# Mutating a helical minibinder against a serine acetyltransferase

The starting design is a 70-residue minibinder that lays two helices, joined by a loop, against a largely helical surface of serine acetyltransferase from Bacteroides fragilis.

Target sequence: MQPLTWQETKKRLKSDLLRQRTSTNTKDICYALLFNTSFKICFWWRISQYFNNWKILNTITKIIYRHYQFKTGVQISPYADIDGGLAIAHFSCIVISDCKIGKHFTIMQGSTIGSYRGSIKGGSPSIGDNVVICAGAKVIGNIKLGNNAMVGANAVVVKDIPDNAVVAGVPARIINMNGIERTSYH

Starting design: DDDDDDDDDDDDDKKKLDKLEAALLAKEIELAQAMLNSGDGNGKDEKRVVKLVIEVAILYIKIQFLVYSN

Predicted starting complex, target first:
Amino acid sequence: MQPLTWQETKKRLKSDLLRQRTSTNTKDICYALLFNTSFKICFWWRISQYFNNWKILNTITKIIYRHYQFKTGVQISPYADIDGGLAIAHFSCIVISDCKIGKHFTIMQGSTIGSYRGSIKGGSPSIGDNVVICAGAKVIGNIKLGNNAMVGANAVVVKDIPDNAVVAGVPARIINMNGIERTSYH
Amino acid sequence: DDDDDDDDDDDDDKKKLDKLEAALLAKEIELAQAMLNSGDGNGKDEKRVVKLVIEVAILYIKIQFLVYSN
Repeated sequence: MQPLTWQETKKRLKSDLLRQRTSTNTKDICYALLFNTSFKICFWWRISQYFNNWKILNTITKIIYRHYQFKTGVQISPYADIDGGLAIAHFSCIVISDCKIGKHFTIMQGSTIGSYRGSIKGGSPSIGDNVVICAGAKVIGNIKLGNNAMVGANAVVVKDIPDNAVVAGVPARIINMNGIERTSYH
Repeated sequence: DDDDDDDDDDDDDKKKLDKLEAALLAKEIELAQAMLNSGDGNGKDEKRVVKLVIEVAILYIKIQFLVYSN
């Protein structure tokens, strides 16, 4: 992952806030930081990610972020490339590895976005825009999830998923192609 | 001299912790304002954010020492 610019980091944070609030005014910032623990962990994760290549500030921000990791059970790799509008609908027991994720990603408790180590190809998922990962779902390996896909609760996804697919089961299978409406949370 | 008939060491530590946590939240809000509502792209906003991150870290450290001391 290439380092983010300062402007891109700010843009992504604005998009994260706007998943939950209607503006970036002081009242909305206060509300999010006081009452939305999921936003607070995303806020510190993005700050810590920006400072990855700094010395002292990398250490400082990683210490703060790690404290929130322990308090919330949310572990997002500092090298994950997650575009703006990240929403953690319910925190706890979430792992997101070094992966590339598009805009307006939603993930729920107990879910894992993980790399696969059982083959020479190994690698991490590539996930499109407006994807929803429901509670307990696992998305594992060097696979692609298309735009507007929805992964049902407790599903295990180990193969590529096309755009607009709703998938469920272990192993996950496509149950319909109507995912796009369910991934919009405005 | 102080009259401490109503004082309790636990109450004093709780009051200090509450004050520090309120200060931490206030500083986090200030940091978020600097990131989300500051001027477009000049280096001044990045420098301000660096200062605010250090100030948040100091408050965070003070909170951790108070928690571990008790």

On the binder's first helix, Leu25, Ile29, Leu31, Ala32, Met35 and Leu36 meet mostly nonpolar target side chains, while Glu28 forms a salt bridge with target Lys40 and hydrogen bonds with Trp44 and Tyr68. The second helix runs from Asp45 and Glu46, beside target Trp6, to Tyr60, beside target His67.

All structures and binding outcomes here are predictions from a scored model of the interface, not measurements. Each variant is compared with the parent sequence, the best design up to that point.

## 1. E46D

E46D is expected to hurt binding. Binder Glu46 touches target Trp6 and Tyr50 and hydrogen bonds to the latter, whereas Asp46 keeps only Trp6. The charge is unchanged, so the likely problem is reach: aspartate is one methylene shorter.

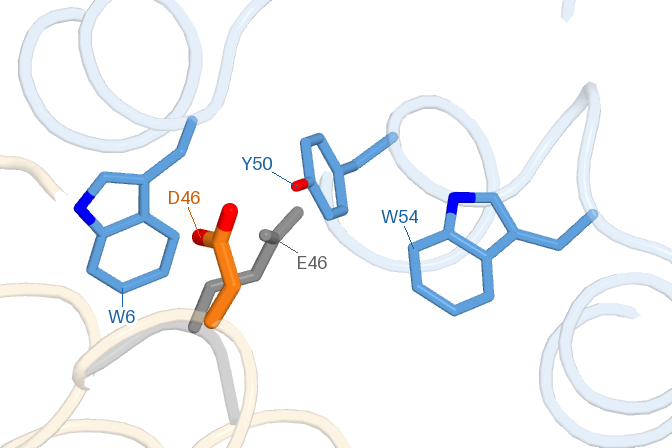
E46D near target Trp6, Tyr50 and Trp54, with the old side chain gray, the new one orange and target residues blue. In every panel, a dashed line is a polar contact in that particular model; the text follows the consensus of the predictions, so the two can differ.

## 2. V50L

V50L is inferior by the score. Like valine, binder Leu50 lies against target Phe51, Trp54 and Leu57, so its extra carbon finds no new partner. Binder Asp45 and Glu46 lose contact with target Trp6, suggesting that the different shape disturbs the start of the second helix.

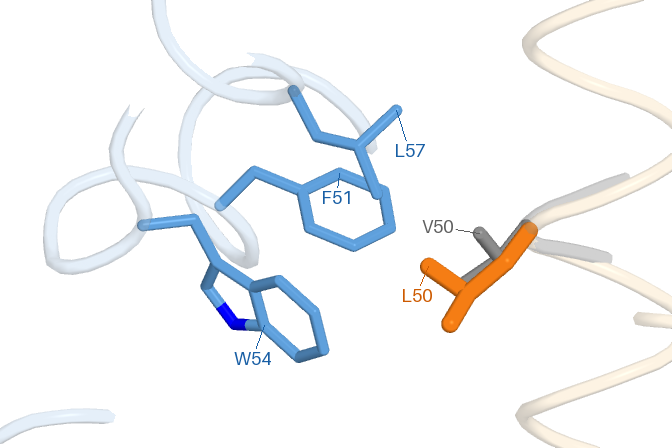
V50L with target Phe51, Trp54 and Leu57.

## 3. V50Y

The V50Y variant is expected to be a weaker binder. The ring meets the same target residues as valine, while binder Met35 loses target Ile47 and binder Asp45 loses target Trp6. Aromatic bulk here may be accommodated at the expense of neighboring contacts.

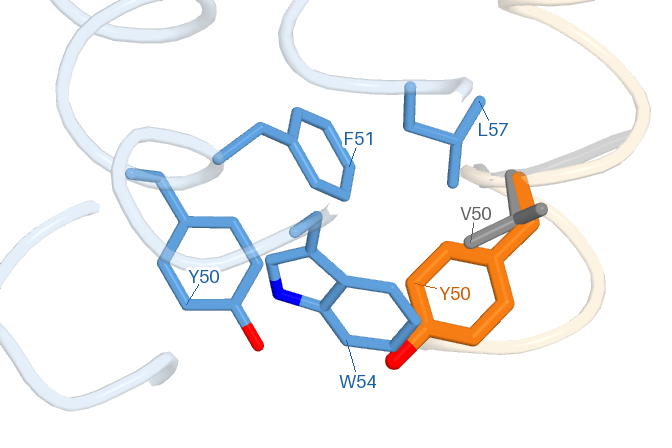
V50Y with target Tyr50, Phe51, Trp54 and Leu57.

## 4. A32P, M35I, E46Q and Y60L

Together, A32P, M35I, E46Q and Y60L are far inferior by the score. Binder Gln46 lacks the hydrogen bond to target Tyr50, Ile35 loses target Leu13, and Leu60 trades target Ile63 for Ile64. Binder Pro32 gains nonpolar neighbors, but proline cannot donate a helical backbone hydrogen bond. Distortion could explain why binder Leu25, Leu31 and Leu36 each lose a partner, although no mutation is isolated.

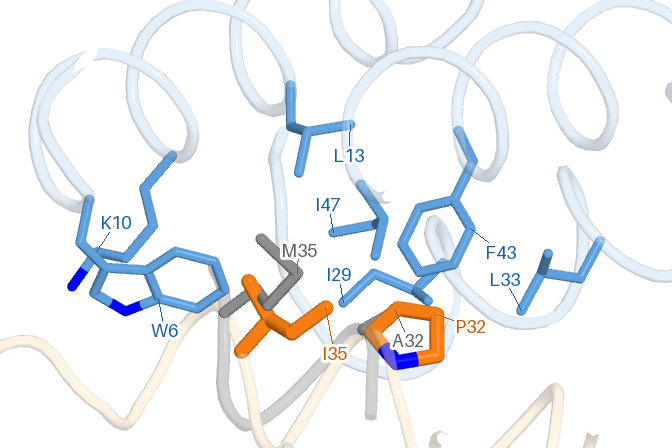
M35I and A32P with target Trp6, Lys10, Leu13, Ile29, Leu33, Phe43 and Ile47.

## 5. G39D, D45E, V50I and Q64E

Combining G39D, D45E, V50I and Q64E is expected to hurt. Binder Glu45 preserves the salt bridge to target Lys10 but gives up Trp6, and Asp39 only grazes Lys10. Binder Ile50 keeps valine's partners, and Glu64 gains a hydrogen bond to target His67. The lost Trp6 contacts may outweigh that gain.

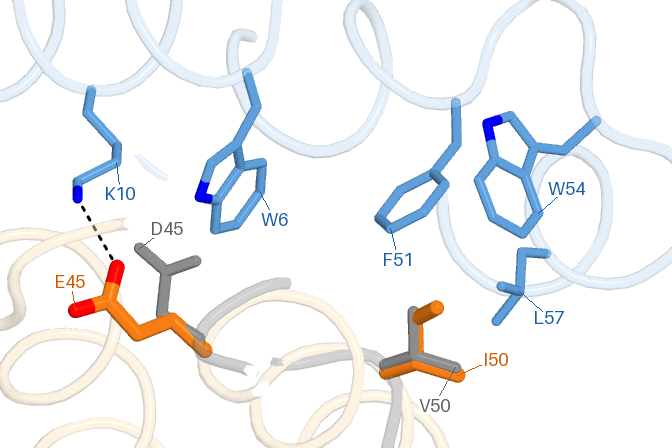
V50I and D45E with target Trp6, Lys10, Phe51, Trp54 and Leu57.

## 6. L25I, E28R, N37P and D45S

With L25I, E28R, N37P and D45S, the binder is expected to be much weaker. The model cannot place it reliably, so its contacts are unknown. Plausible liabilities include a positive Arg28 where glutamate paired with target Lys40, a helix-disrupting Pro37, and removal of the charge that met target Lys10.

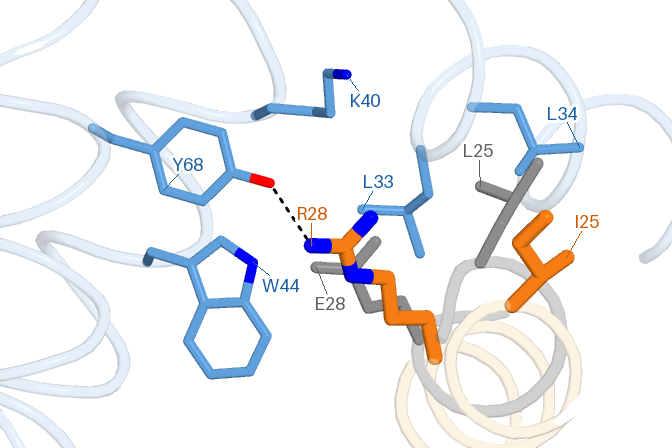
E28R and L25I with target Leu33, Leu34, Lys40, Trp44 and Tyr68.

## 7. D45I

By the score, D45I is inferior. Binder Ile45 still rests on target Trp6 but can form neither aspartate's hydrogen bond to it nor the salt bridge to Lys10. Binder Glu46 also loses packing. In this parent, nonpolar contact apparently does not replace those polar interactions.

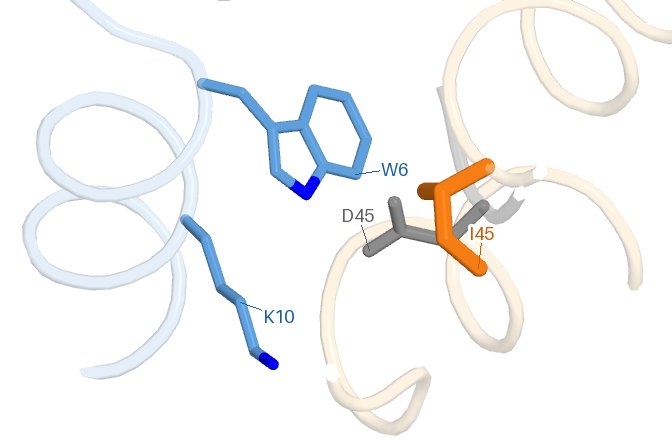
D45I with target Trp6 and Lys10.

## 8. N37D, D45I, V49A and Q64M

The set N37D, D45I, V49A and Q64M is expected to weaken binding. Binder Ile45 now reaches target Tyr50, Phe51 and Trp54 as well as Trp6, but the Lys10 salt bridge is gone and binder Glu46 loses Tyr50. Binder Asp37 drops the hydrogen bonds to target Thr24, Ala49 recedes from target Trp6, and Met64 remains peripheral. These losses seem to exceed the added packing.

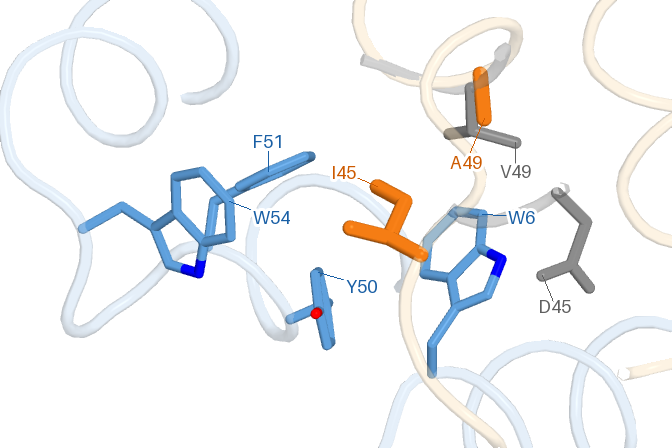
D45I and V49A with target Trp6, Tyr50, Phe51 and Trp54, the old binder overlaid on the new pose.

## 9. G41D, V50I, V56T and Y60L

The variant carrying G41D, V50I, V56T and Y60L is superior by the score. Binder Thr56 keeps target Trp44 and adds Ile64, which Leu60 also reaches while staying on His67. Binder Ile50 retains valine's partners, and Asp41 makes no lasting contact. Binder Glu28 gains packing against target Lys40 and Trp44. A closer fit around Trp44 and Ile64 is plausible, but credit cannot be divided, and V50I and Y60L both appeared in inferior combinations. All four mutations enter the parent sequence.

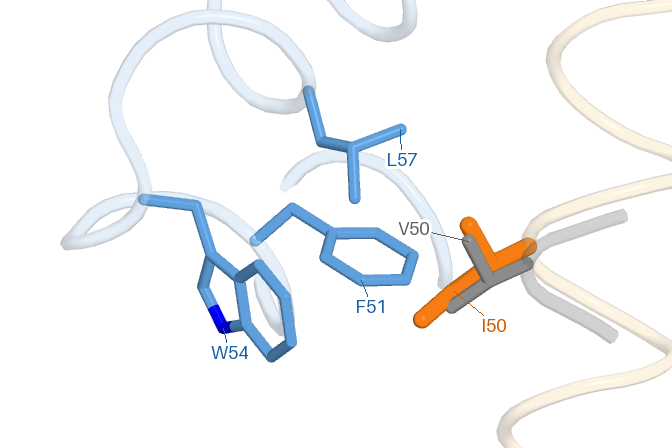
V50I with target Phe51, Trp54 and Leu57.

## 10. E28F, M35W, N37S and T56W

Introducing E28F, M35W, N37S and T56W is expected to hurt severely, and no dependable binding pose emerges. Binder Phe28 cannot reproduce glutamate's salt bridge or hydrogen bonds, and three large rings arrive at once. Which mutation is responsible cannot be read from this variant.

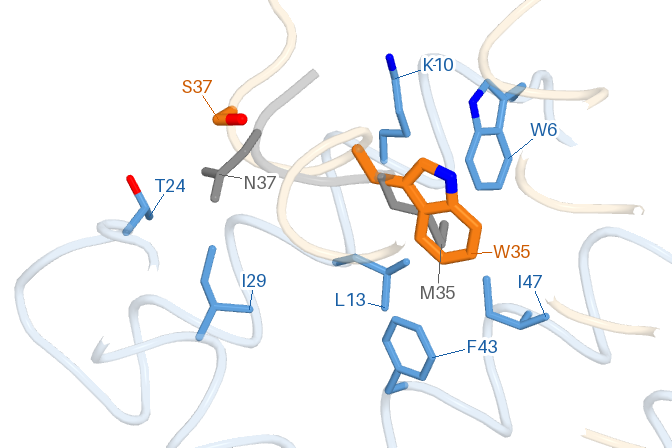
M35W and N37S with target Trp6, Lys10, Leu13, Thr24, Ile29, Phe43 and Ile47.

## 11. I54L

I54L leaves the score essentially unchanged. Either isomer only brushes target Leu57 and Ile60, so branching probably matters little at this edge of the interface. The parent keeps Ile54.

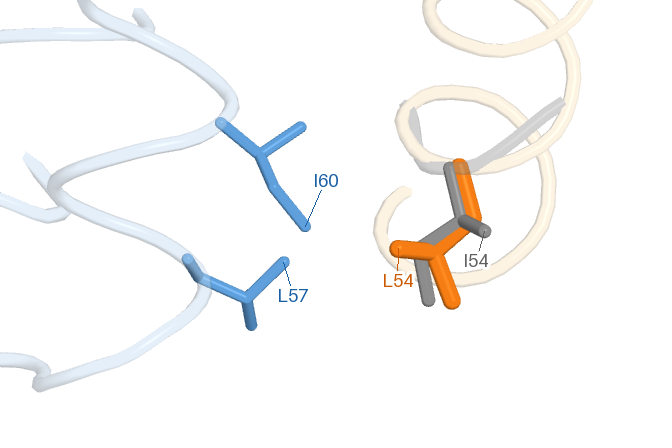
I54L with target Leu57 and Ile60.

## 12. M35W

M35W alone is expected to give a stronger binder. Binder Trp35 retains methionine's contacts with target Trp6, Lys10, Leu13 and Ile47, extends to Thr9, Tyr50 and Phe51, and hydrogen bonds to the Trp6 backbone. The indole appears to fill this pocket more completely while offering a donor that methionine's side chain lacks.

Binder Ser38 gains hydrogen bonds to target Trp6 and Lys10, while binder Asp45 loses its polar interactions with both. Trp35 joins the parent sequence, and the result suggests that the accompanying mutations drove the loss in variant 10.

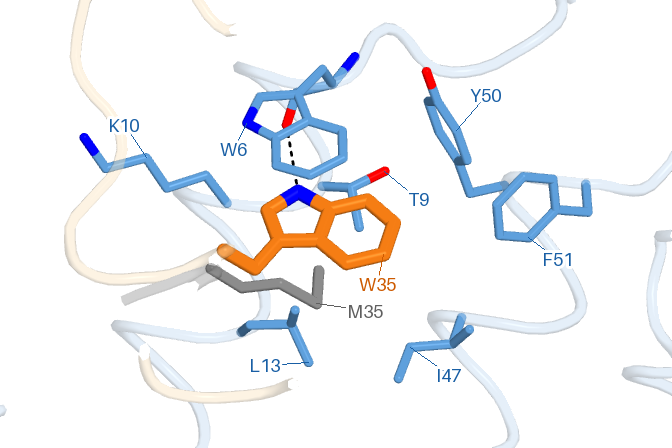
M35W with target Trp6, Thr9, Lys10, Leu13, Ile47, Tyr50 and Phe51.

## 13. E28I

E28I is markedly inferior by the score. The interactions with target Lys40, Trp44 and Tyr68 vanish and the binder shifts. Its Ile28 settles on target Cys30, Leu33 and Leu34, and its Leu25 loses both leucines. Glutamate therefore seems to hold the helix in register, consistent with the large drops in the Arg28 and Phe28 combinations.

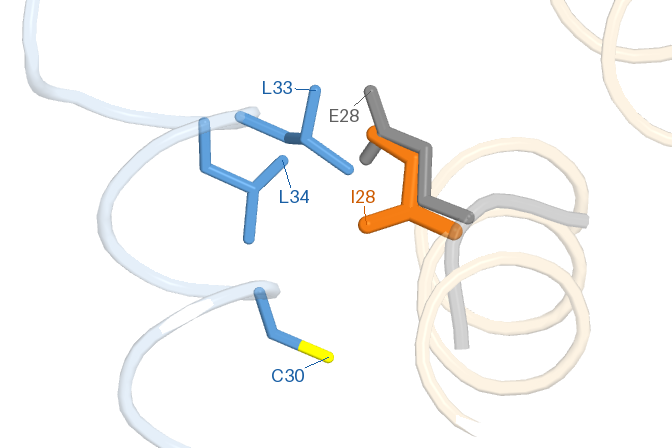
E28I with target Cys30, Leu33 and Leu34, the old binder overlaid on the new pose.

## 14. N37H, N42T, D45Y and E46L

Taken together, N37H, N42T, D45Y and E46L are expected to make little difference. Binder His37 gains a hydrogen bond to the target Thr24 backbone, while Thr42 loses one to target Gln7. Binder Leu46 exchanges the target Tyr50 hydrogen bond for packing on Phe51. Binder Tyr45 stays on target Trp6, and this parent has no salt bridge there to lose. Gains and losses may cancel, and the parent is retained.

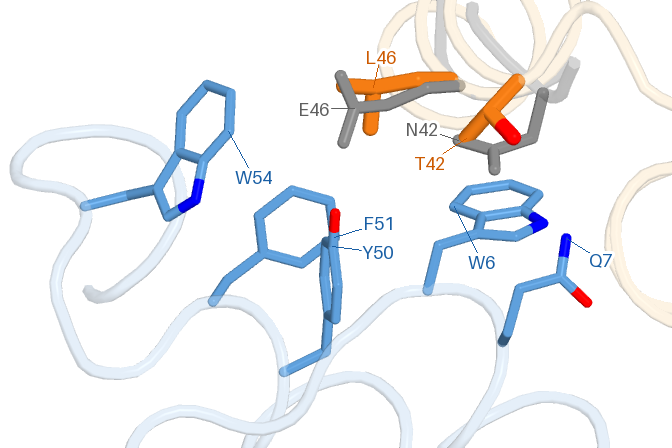
E46L and N42T with target Trp6, Gln7, Tyr50, Phe51 and Trp54.

## 15. W35H, L36Q, N42L and E46M

A much weaker binder is expected from W35H, L36Q, N42L and E46M. Its placement is uncertain, leaving only chemical inference. Binder His35 is smaller and more polar than tryptophan, and Gln36 puts an amide where leucine met target Leu13 and Ile29. Binder Leu42 and Met46 remove the groups that bonded to target Gln7 and Tyr50.

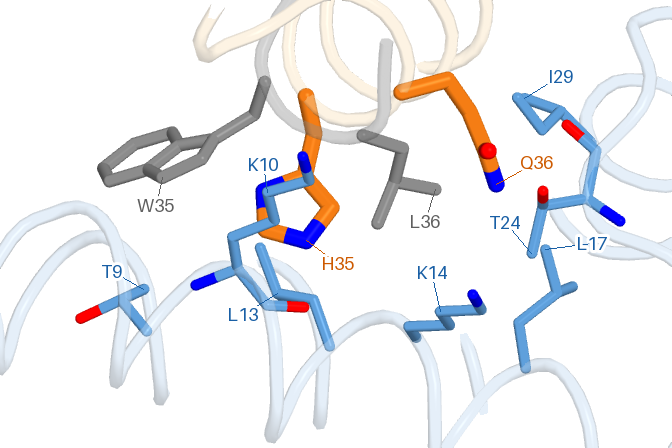
W35H and L36Q with target Thr9, Lys10, Leu13, Lys14, Leu17, Thr24 and Ile29, the variant overlaid on the earlier design's pose.

## 16. A57M

A57M is about level with the parent by the score. Binder Met57 keeps target Ile64 and adds Ile60 and Ile63. The contacts do not explain why this brings no benefit, and Ala57 stays.

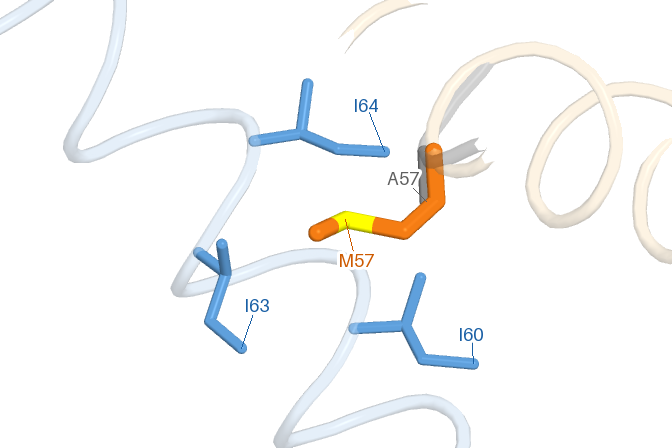
A57M with target Ile60, Ile63 and Ile64.

## 17. L25F, L36I, S38Q and G39R

L25F, L36I, S38Q and G39R are jointly expected to hurt. Binder Phe25 adds target Cys30, and Ile36 swaps target Ile29 for Thr24. In the binder's loop, Gln38 loses target Trp6, Arg39 loses target Gln7, and the unchanged Asn42 loses both. The larger side chains may disrupt a loop shape that serine and glycine allow.

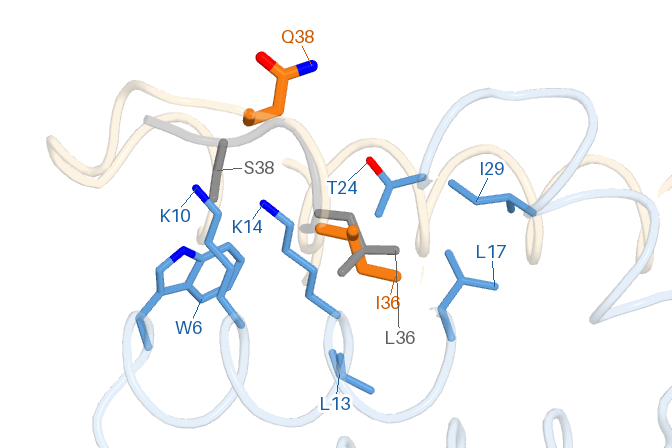
L36I and S38Q with target Trp6, Lys10, Leu13, Lys14, Leu17, Thr24 and Ile29.

## 18. I29W, N42M, E46M and T56V

The score puts the combination of I29W, N42M, E46M and T56V far below the parent. Binder Trp29 keeps target Cys30 but loses Leu33. Binder Met42 and Met46 leave target Trp6 and forfeit the hydrogen bonds to Gln7 and Tyr50, while Val56 keeps threonine's partners. The interface appears to loosen in several places, with no single cause isolated.

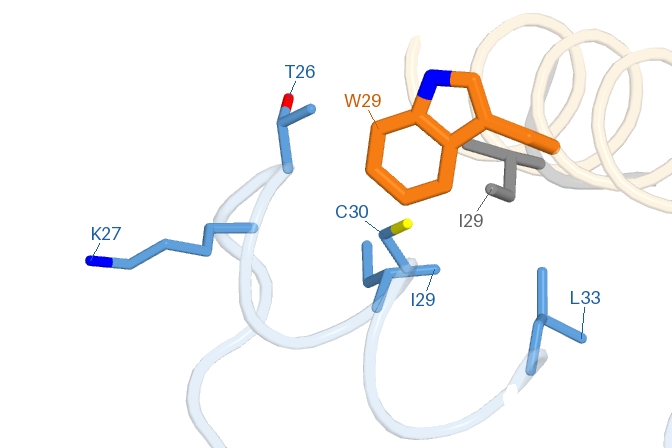
I29W with target Thr26, Lys27, Ile29, Cys30 and Leu33.

## The final design and what the target favors

Variant 12 is the best overall. It carries M35W, G41D, V50I, V56T and Y60L, has a confidently modeled interface, and is expected to bind more strongly than the starting design.

Final design: DDDDDDDDDDDDDKKKLDKLEAALLAKEIELAQAWLNSGDDNGKDEKRVIKLVIETAILLIKIQFLVYSN

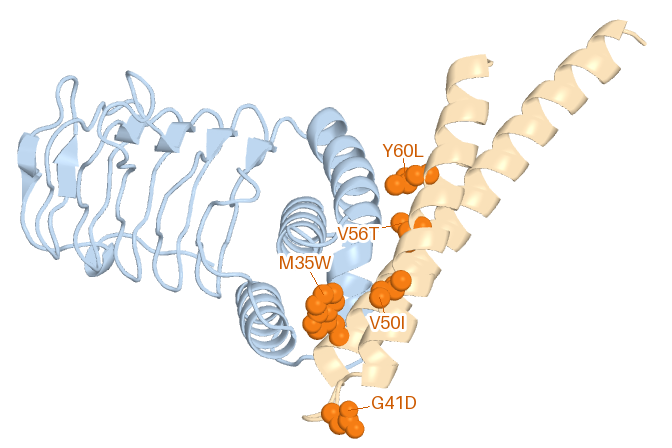
The final complex, with the target pale blue, the binder pale orange and side chains that differ from the start as orange spheres.

The predictions favor two anchors on the binder's first helix: glutamate at 28, facing target Lys40, Trp44 and Tyr68, and tryptophan at 35, in the pocket lined by target Trp6, Leu13, Ile47, Tyr50 and Phe51. Aliphatic side chains at binder positions 25, 29, 31 and 36 supply the surrounding packing, and the loop's Ser38, Gly39 and Asn42 hydrogen bond near target Trp6 and Gln7.

On the second helix, the models prefer glutamate to the shorter aspartate at 46, and a compact, beta-branched residue at 50. Threonine at 56 and leucine at 60 suit the surface around target Ile64, though they are supported only as part of a group. Positions 54 and 57 tolerate the nonpolar changes tried, without predicted gain.

The predictions argue against removing the acid at 28, placing leucine or tyrosine at 50, or making 45 nonpolar while it pairs with target Lys10. With less certainty, because these changes came in combinations, they also disfavor proline in the first helix and larger side chains at 38 and 39.